Biochemist: The target is a BrnT family toxin from Sphingomonadales: MEFEWNDTKCESNIAKHGIDFVRAITIWRGDVIDPAASRQMPTETRLAALGTIGDDDLVICVVYALRQGFRRIISARRARRNERRYYQDQFGHGQ

The starting binder is an antibody Fv: VH: QVQLVQSGAEVKKPGASVKVSCKASGYTFTSYAIHWVRQAPGQGLEWMGRINPKNVFTKYAPRLQDRVTMTRDTSTSTVYMELSSLRSEDTAVYYCARPTSDPDSPMGVWGQGTTVTVSS VL: DVVMTQSPLSLPVTLGQPASISCKSSQSELEKYLKAFLNWFQQRPGQSPRRLIYKGSNRDSGVPDRFSGSGSGTDFTLKISRVEAEDVGVYYCMQNLDYPFTFGQGTRLEIK

Co-folded model of the target and the binder:
């Protein structure tokens, strides 16, 4: 699994949401809700994945686009209440 | 300041279980995961797993996942690591460790270690 | 499992001279991310491990500036600019990018 992103977008995401994209991509090492994992798809669709980062098990939402064999990270933010509940219903953890 | 104080040395027979405690102080207990690392005599370090004390979510090393259980007691600010079906190769010093304030920088604060000896 | 390979495994050094320890990862396709999850530990004889470096190059509080970490991709180095007697011990690299987290075999630093 490979990732890429624009460094300027990463800097603004840190400023806005406090999340470095290097941290955000670690959601894919754990329990993740990812549309691309269960359904393939096409070109250049923006997708949102839910997973957790860090030792505090923080649920985040990562927006990305599928590319030729990799994910381009667009944004990463803390999950909203309904997203967090959905994640918790699936996996039984997450804050 | 921040401290992790572990329970005392244990001597066990093969097939038994051991439960090592790690008592945290000097910080908000539920704010940081506790990792466990062991070191057999004369050997290197082996990461065993970690527990998030807020939600009890665990990750275990695959080699140990069928024998290790990590739990916590928030009223005593204590994490426990239990290793079952002990073998002589489980003889080691067992350490608990906590990250520092940086969220993905684990094991910046360490307990003093607990020696577990498994012998027939 | 990501295998972390250290060299040398035994490193005798004259007091006041530099020392250099190599750590290489088996993981290649995530190599550009590994630095942010690469740590160095020191274990003095009879003591618990102590973290020296996190995120590849950041020194922990209280670690002397003669210790430095560098590297990228799969290749990382811990350097001690001038070895002191208190530096005797075993040094481990460790990655926390992928589960399970893994350590190198250790490098034993000794004064000759």
């Amino acid at each position: 699994m490979e990732f890429e992103w624009n460094d300027t977008k990463c800097e603004s995401n840190i400023a806005k949401h406090g999340i470095d994209f290097v941290r955000a991509i670690t959601i894919w090492r754990g329990d993740v809700i990812d549309p691309a994992a269960s359904r393939q798809m096409p070109t250049e669709t923006r997708l949102a994945a839910l997973g957790t980062i860090g030792d505090d098990d923080l649920v985040i939402c990562v927006v990305y686009a599928l590319r030729q064999g990799f994910r381009r990270i667009i944004s990463a933010r803390r999950a909203r209440r309904n997203e967090r509940r959905y994640y918790q219903d699936q996996f039984g953890h997450g804050q | 300041q921040v401290q992790l104080v572990q329970s005392g040395a244990e001597v066990k027979k093969p097939g038994a279980s051991v439960k090592v405690s790690c008592k945290a102080s000097g910080y908000t207990f539920t704010s940081y995961a506790i990792h466990w690392v062991r070191q057999a005599p004369g050997q290197g370090l082996e990461w065993m797993g970690r527990i998030n004390p807020k939600n009890v979510f665990t990750k275990y090393a695959p080699r140990l996942q069928d024998r290790v259980t990590m739990t916590r007691d928030t009223s005593t600010s204590t994490v426990y690591m239990e290793l079952s079906s002990l073998r002589s190769e489980d003889t080691a010093v067992y350490y608990c460790a906590r990250p520092t304030s940086d969220p993905d920088s684990p094991m910046g604060v360490w307990g003093q270690g607990t020696t577990v000896t498994v012998s027939s | 499992d990501v295998v972390m390979t250290q060299s040398p495994l035994s490193l005798p050094v004259t007091l006041g001279q530099p020392a250099s320890i190599s750590c290489k990862s088996s993981q290649s396709e995530l190599e550009k991310y590994l630095k942010a999850f690469l740590n160095w530990f020191q274990q003095r004889p009879g003591q618990s491990p102590r973290r020296l470096i996190y995120k590849g190059s950041n020194r922990d509080s209280g670690v002397p500036d003669r210790f430095s970490g560098s590297g990228s991709g799969t290749d990382f180095t811990l350097k001690i600019s001038r070895v002191e007697a208190e530096d005797v011990g075993v040094y481990y690299c460790m990655q926390n990018l992928d589960y399970p987290f893994t350590f190198g075999q250790g490098t034993r630093l000794e004064i000759k």

Where do they meet, numbering sequentially along the target, heavy chain (HC) and light chain (LC)?

Structural biologist: The LC covers a largely nonpolar patch formed by target Phe3, Trp5 and the helical residues Val22, Ile25 and Thr26, with Arg29 alongside. The HC faces the target's acidic loop of Asp55, Asp56 and Asp57, and reaches its His93 and Gln95. Every structure and binding effect here is predicted by computation, not measured.

Biochemist: The first trial is LC Phe37Ser, in CDR-L1. What happens?

Structural biologist: Computed binding goes down sharply. The phenylalanine rests against target Val22 and Thr26, and a small polar serine probably cannot cover that helix surface. The variant has no reliable pose, so its contacts are unknown. The starting design remains the current lead.

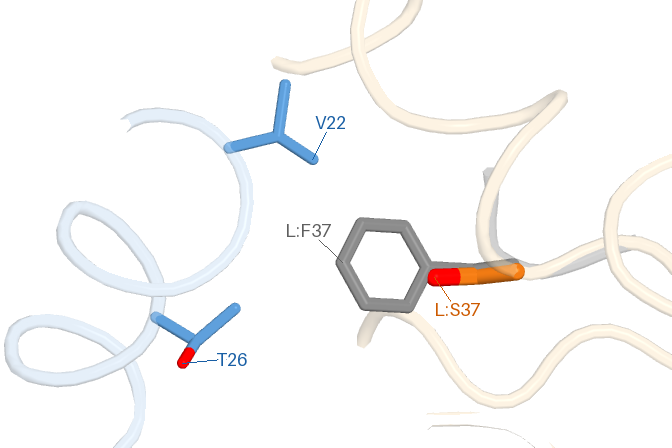
LC Phe37Ser laid onto the earlier pose, with the old side chain gray, the new one orange, and target Val22 and Thr26 blue. Throughout, dashed lines are the polar contacts of just the one model drawn; some don't hold up in repeat predictions, and the text doesn't count them.

Biochemist: What about LC Leu30Trp, in the same loop?

Structural biologist: It is predicted to improve binding. Leucine only grazes target Met1, whereas tryptophan lies against target Phe3, Ile25 and Arg29. Its broad indole ring likely buries surface that leucine leaves open. HC Pro99 loses contact with target Asp55, but this variant becomes the current lead.

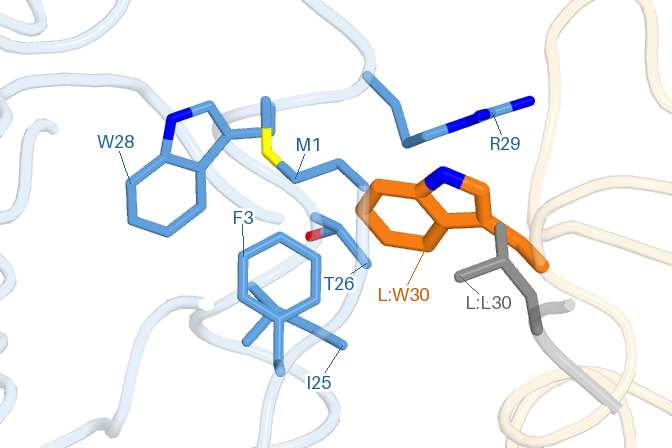
LC Leu30Trp with target Met1, Phe3, Ile25, Thr26, Trp28 and Arg29.

Biochemist: Next comes HC Tyr32His in CDR-H1, with HC Asn55Thr in CDR-H2.

Structural biologist: Computed binding goes up, and both edits are carried forward. The histidine brushes target Asp56, where tyrosine has no steady partner. Threonine trades asparagine's hydrogen bond to target Asp57 for packing against target Gln95. The HC Ala33 backbone also gains a hydrogen bond to target Asp56, and HC Pro99 regains its contact. Neither edit can be credited alone.

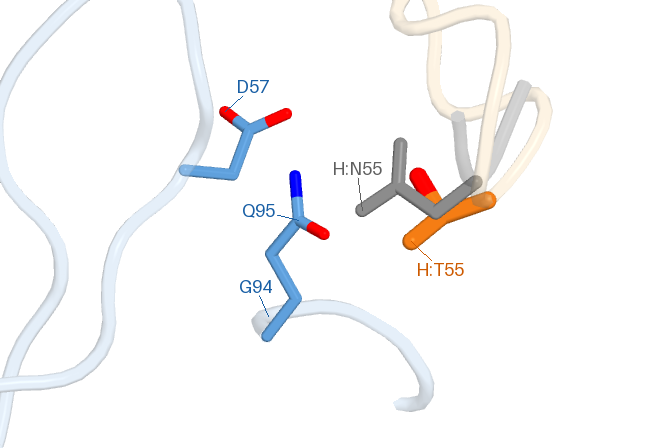
HC Asn55Thr with target Asp57, Gly94 and Gln95.

Biochemist: And HC Thr55Ser together with LC Asp98Asn, in CDR-L3?

Structural biologist: Predicted binding is about the same, so the current lead stays. Serine, lacking threonine's methyl group, only skims target Asp57 and Gln95. Neutral asparagine replaces the aspartate's salt bridge to target Arg29 with a hydrogen bond. LC Glu29 loses its bridge to that arginine too, and the HC Ala33 backbone bond goes, so these links appear dispensable here.

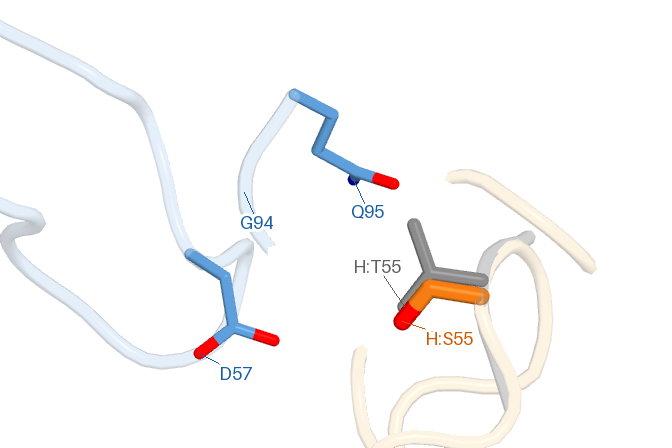
HC Thr55Ser with target Asp57, Gly94 and Gln95.

Biochemist: What does HC Ala33Val do in CDR-H1?

Structural biologist: The edit is predicted to impair binding and is dropped. Both residues sit against target Asp55 and hydrogen-bond through the backbone to target Asp56, so the contacts don't explain it. Branched valine may simply fit less comfortably beside the acidic loop.

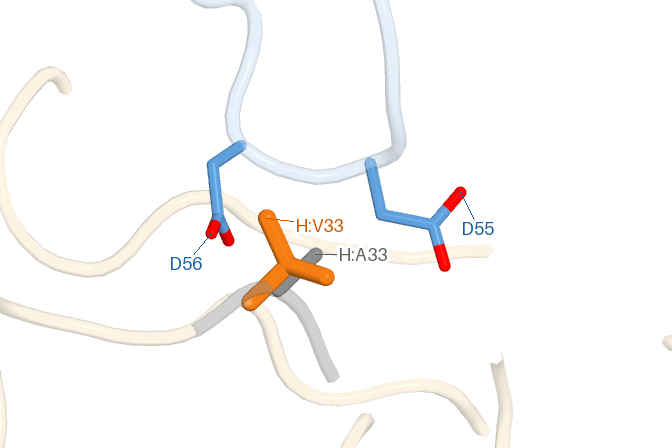
HC Ala33Val with target Asp55 and Asp56.

Biochemist: How about HC Asn52Tyr, in CDR-H2, plus LC Trp30Asp?

Structural biologist: There is a large fall in computed binding, and no dependable pose emerges. In the current lead, HC Asn52 hydrogen-bonds to target Asp57 and the Asp56 backbone, while LC Trp30 covers target Phe3, Ile25, Trp28 and Arg29. Tyrosine may crowd the loop, and aspartate would bring charge to a mostly nonpolar patch. Either or both could be responsible.

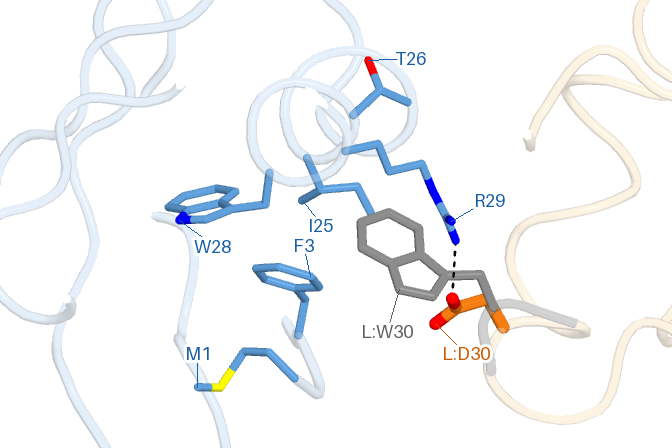
LC Trp30Asp with target Met1, Phe3, Ile25, Thr26, Trp28 and Arg29.

Biochemist: Suppose HC Phe57Met, in CDR-H2, comes with LC Trp30Leu.

Structural biologist: Computed binding goes down. Methionine keeps phenylalanine's contacts with target Asp57 and His93, but leucine retains only target Phe3. The pose shifts: HC Arg50 and Pro103 gain bonds to target Asp55, while LC Ala36 leaves target Val22 and the HC Ala33 bond and LC Glu29 bridge disappear. Reduced packing is a plausible cause.

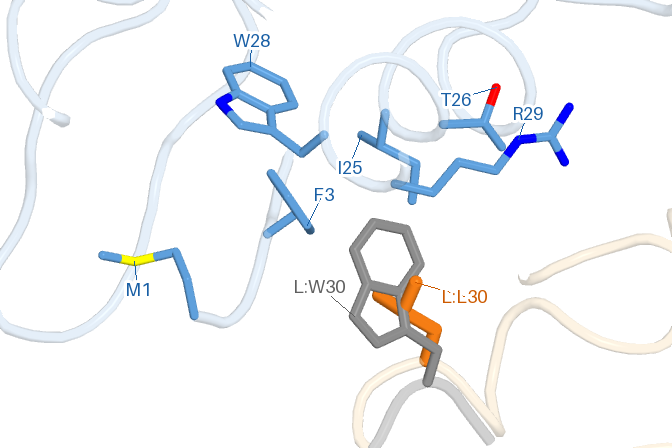
LC Trp30Leu with target Met1, Phe3, Ile25, Thr26, Trp28 and Arg29.

Biochemist: And the same HC Phe57Met with LC Trp30Phe?

Structural biologist: That pair is predicted to impair binding severely. Methionine again keeps its contacts, and phenylalanine reaches only target Phe3. Target Arg29 loses its salt bridges to LC Glu29 and Asp98, meeting LC Leu97 and Tyr99 instead. With methionine common to both trials, phenylalanine fares worse than leucine, suggesting that an aromatic ring alone is not enough.

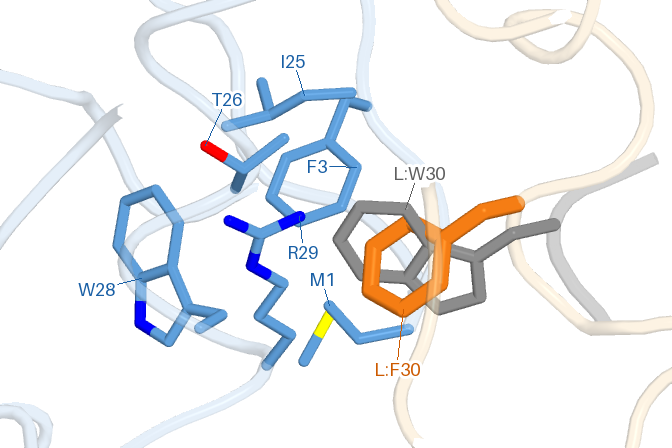
LC Trp30Phe with target Met1, Phe3, Ile25, Thr26, Trp28 and Arg29.

Biochemist: What follows from LC Leu97Lys and LC Asp98Glu, in CDR-L3?

Structural biologist: Together they lower computed binding. Leucine's faint contact with target Thr26 gives way to lysine's faint contact with target Arg29. Glutamate keeps aspartate's charge but not its salt bridge to that arginine. The LC Glu29 bridge also goes, and LC Trp30 parts from target Trp28. Repulsion from lysine or glutamate's extra length might unsettle this region.

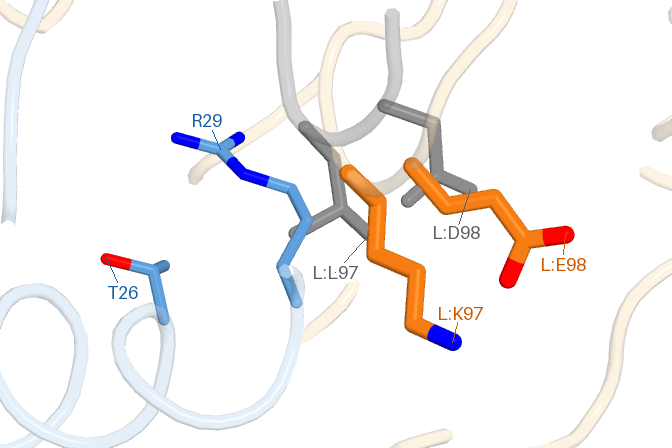
LC Asp98Glu and Leu97Lys with target Thr26 and Arg29.

Biochemist: Back in CDR-L1, what about LC Tyr33Phe?

Structural biologist: Computed binding holds roughly level, and the current lead keeps tyrosine. Removing the hydroxyl removes a hydrogen bond to the target Phe3 backbone, yet the ring still nestles among target Phe3, Trp5, Val22 and Ile25. The packing seems to matter more than that bond.

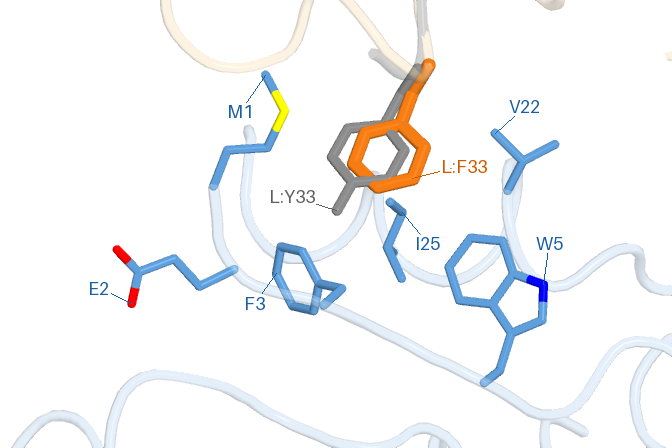
LC Tyr33Phe with target Met1, Glu2, Phe3, Trp5, Val22 and Ile25.

Biochemist: Then LC Tyr33Lys, with LC Phe101Leu in CDR-L3?

Structural biologist: Predicted binding drops steeply. Lysine still touches target Trp5 and Ile25 but loses Phe3 and Val22, and neighbouring LC Lys32 loses its salt bridge to target Glu2. Leucine gives up phenylalanine's light contact with target Asp55. A flexible, charged side chain probably suits the nonpolar patch poorly, though this trial doesn't separate the edits.

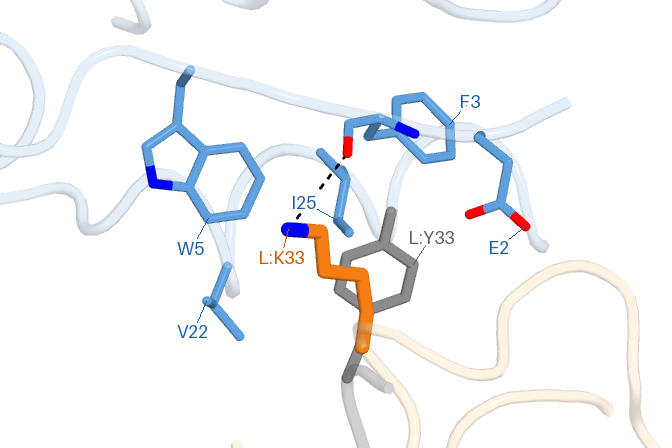
LC Tyr33Lys with target Glu2, Phe3, Trp5, Val22 and Ile25.

Biochemist: And LC Tyr33Leu by itself?

Structural biologist: It is predicted to impair binding greatly. Of tyrosine's partners, leucine keeps only target Ile25. LC Lys32 also lets go of target Glu2, and LC Ala36 of target Val22. Being hydrophobic appears insufficient here, and a flat ring is probably needed to span the patch.

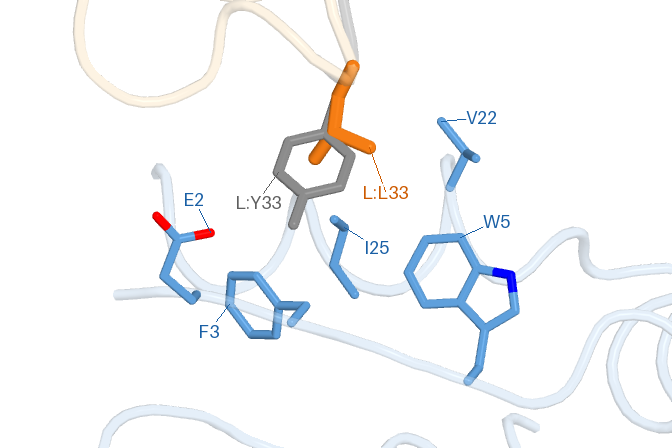
LC Tyr33Leu with target Glu2, Phe3, Trp5, Val22 and Ile25.

Biochemist: What if HC Thr55Asn and LC Trp30Leu bring back those starting residues?

Structural biologist: Computed binding goes down. Asparagine leaves target Gln95 and merely brushes target Asp57, His93 and Gly94. Leucine meets target Phe3 and Arg29 but misses Ile25 and Trp28. That agrees with tryptophan's earlier advantage as a single edit, although the HC edit may contribute.

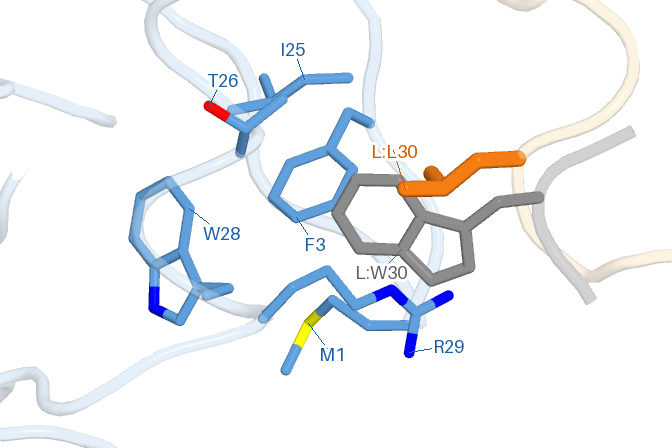
LC Trp30Leu with target Met1, Phe3, Ile25, Thr26, Trp28 and Arg29.

Biochemist: How does HC Lys54Phe fare, in CDR-H2?

Structural biologist: It leaves predicted binding essentially unchanged and is not kept. Both side chains lean on target Gln95, but only lysine hydrogen-bonds to it. Neither that bond nor the positive charge seems essential.

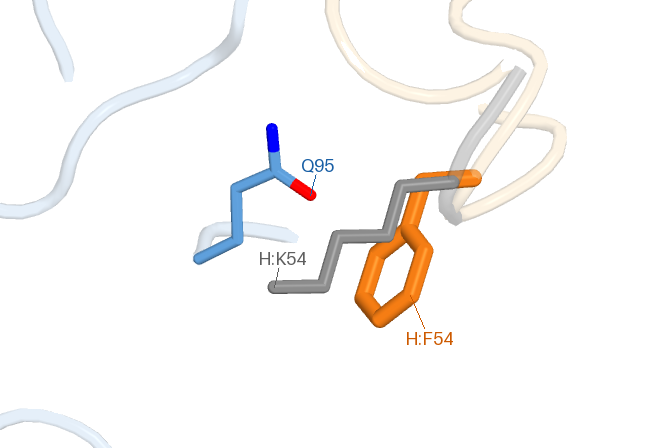
HC Lys54Phe with target Gln95.

Biochemist: And HC Ser31Tyr, in CDR-H1, with LC Trp30Ser?

Structural biologist: The combination is predicted to impair binding. The HC tyrosine, like the serine before it, hardly reaches target Asp56. The LC serine has no steady target contact, and target Arg29 swaps its bridges to LC Glu29 and Asp98 for contacts with LC Asn96, Leu97 and Tyr99. Losing the indole is a likely cause, though it isn't isolated here.

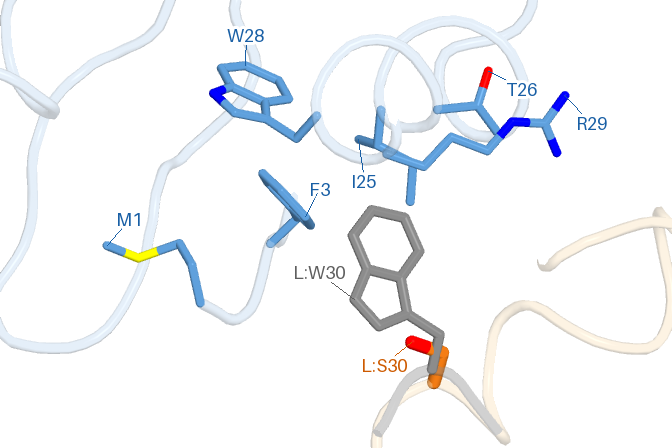
LC Trp30Ser with target Met1, Phe3, Ile25, Thr26, Trp28 and Arg29.

Biochemist: What about HC Phe57Tyr with LC Phe101Tyr?

Structural biologist: Computed binding goes up, making this the current lead. HC Tyr57 keeps the packing against target Asp57 and His93. LC Tyr101 presses against target Asp55 and hydrogen-bonds to it, where phenylalanine only grazes it. LC Tyr99 also gains a hydrogen bond to that aspartate, while HC Pro99 loses contact. Extra donors plausibly suit the carboxylate, but the gain belongs to the pair of edits.

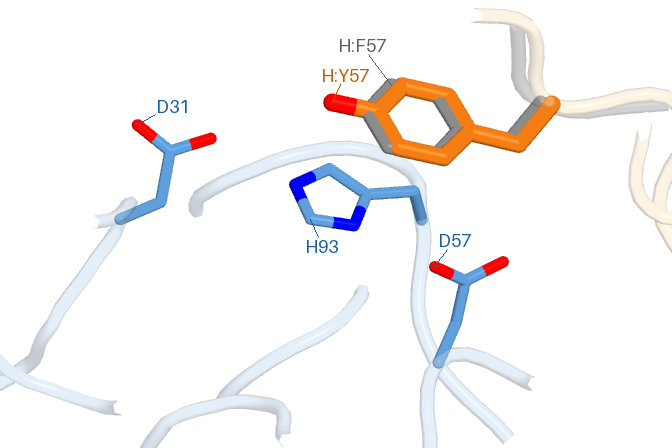
HC Phe57Tyr with target Asp31, Asp57 and His93.

Biochemist: Which design ranks best overall?

Structural biologist: The one carrying HC Tyr32His, Asn55Thr and Phe57Tyr with LC Leu30Trp and Phe101Tyr. Its predicted binding is far better than the starting design's, and its interface is modelled with confidence. Its sequence is: VH: QVQLVQSGAEVKKPGASVKVSCKASGYTFTSHAIHWVRQAPGQGLEWMGRINPKTVYTKYAPRLQDRVTMTRDTSTSTVYMELSSLRSEDTAVYYCARPTSDPDSPMGVWGQGTTVTVSS VL: DVVMTQSPLSLPVTLGQPASISCKSSQSEWEKYLKAFLNWFQQRPGQSPRRLIYKGSNRDSGVPDRFSGSGSGTDFTLKISRVEAEDVGVYYCMQNLDYPYTFGQGTRLEIK

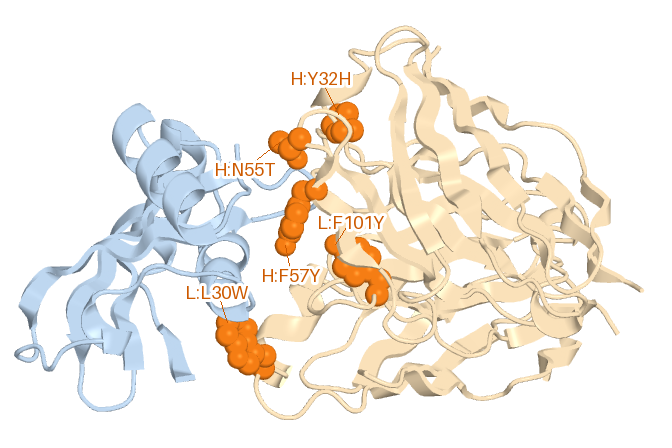
The final complex, with the target pale blue, the binder pale orange, and side chains that differ from the start as orange spheres.

Biochemist: So what does this target want from a binder?

Structural biologist: The predictions favor broad rings over its nonpolar patch: tryptophan at LC 30, tyrosine or phenylalanine at LC 33, and phenylalanine at LC 37. Beside them, LC Glu29 and Asp98 pair with target Arg29, although one variant loses those bridges without apparent cost.

At the acidic loop, they favor hydrogen-bond donors. HC His35 and LC Tyr99 and Tyr101 bond to target Asp55, HC His32 to target Asp56, and HC Asn52 to target Asp57, which also forms a salt bridge with HC Arg50. HC Thr55 and Tyr57 add packing against target Gln95 and His93, respectively. Some of this rests on paired edits or modelled contacts alone. HC 54 accepts either lysine or phenylalanine.

The predictions argue against enlarging HC Ala33 to valine, against combining lysine at LC 97 with glutamate at LC 98, and above all against replacing the CDR-L1 rings with small, aliphatic or charged side chains.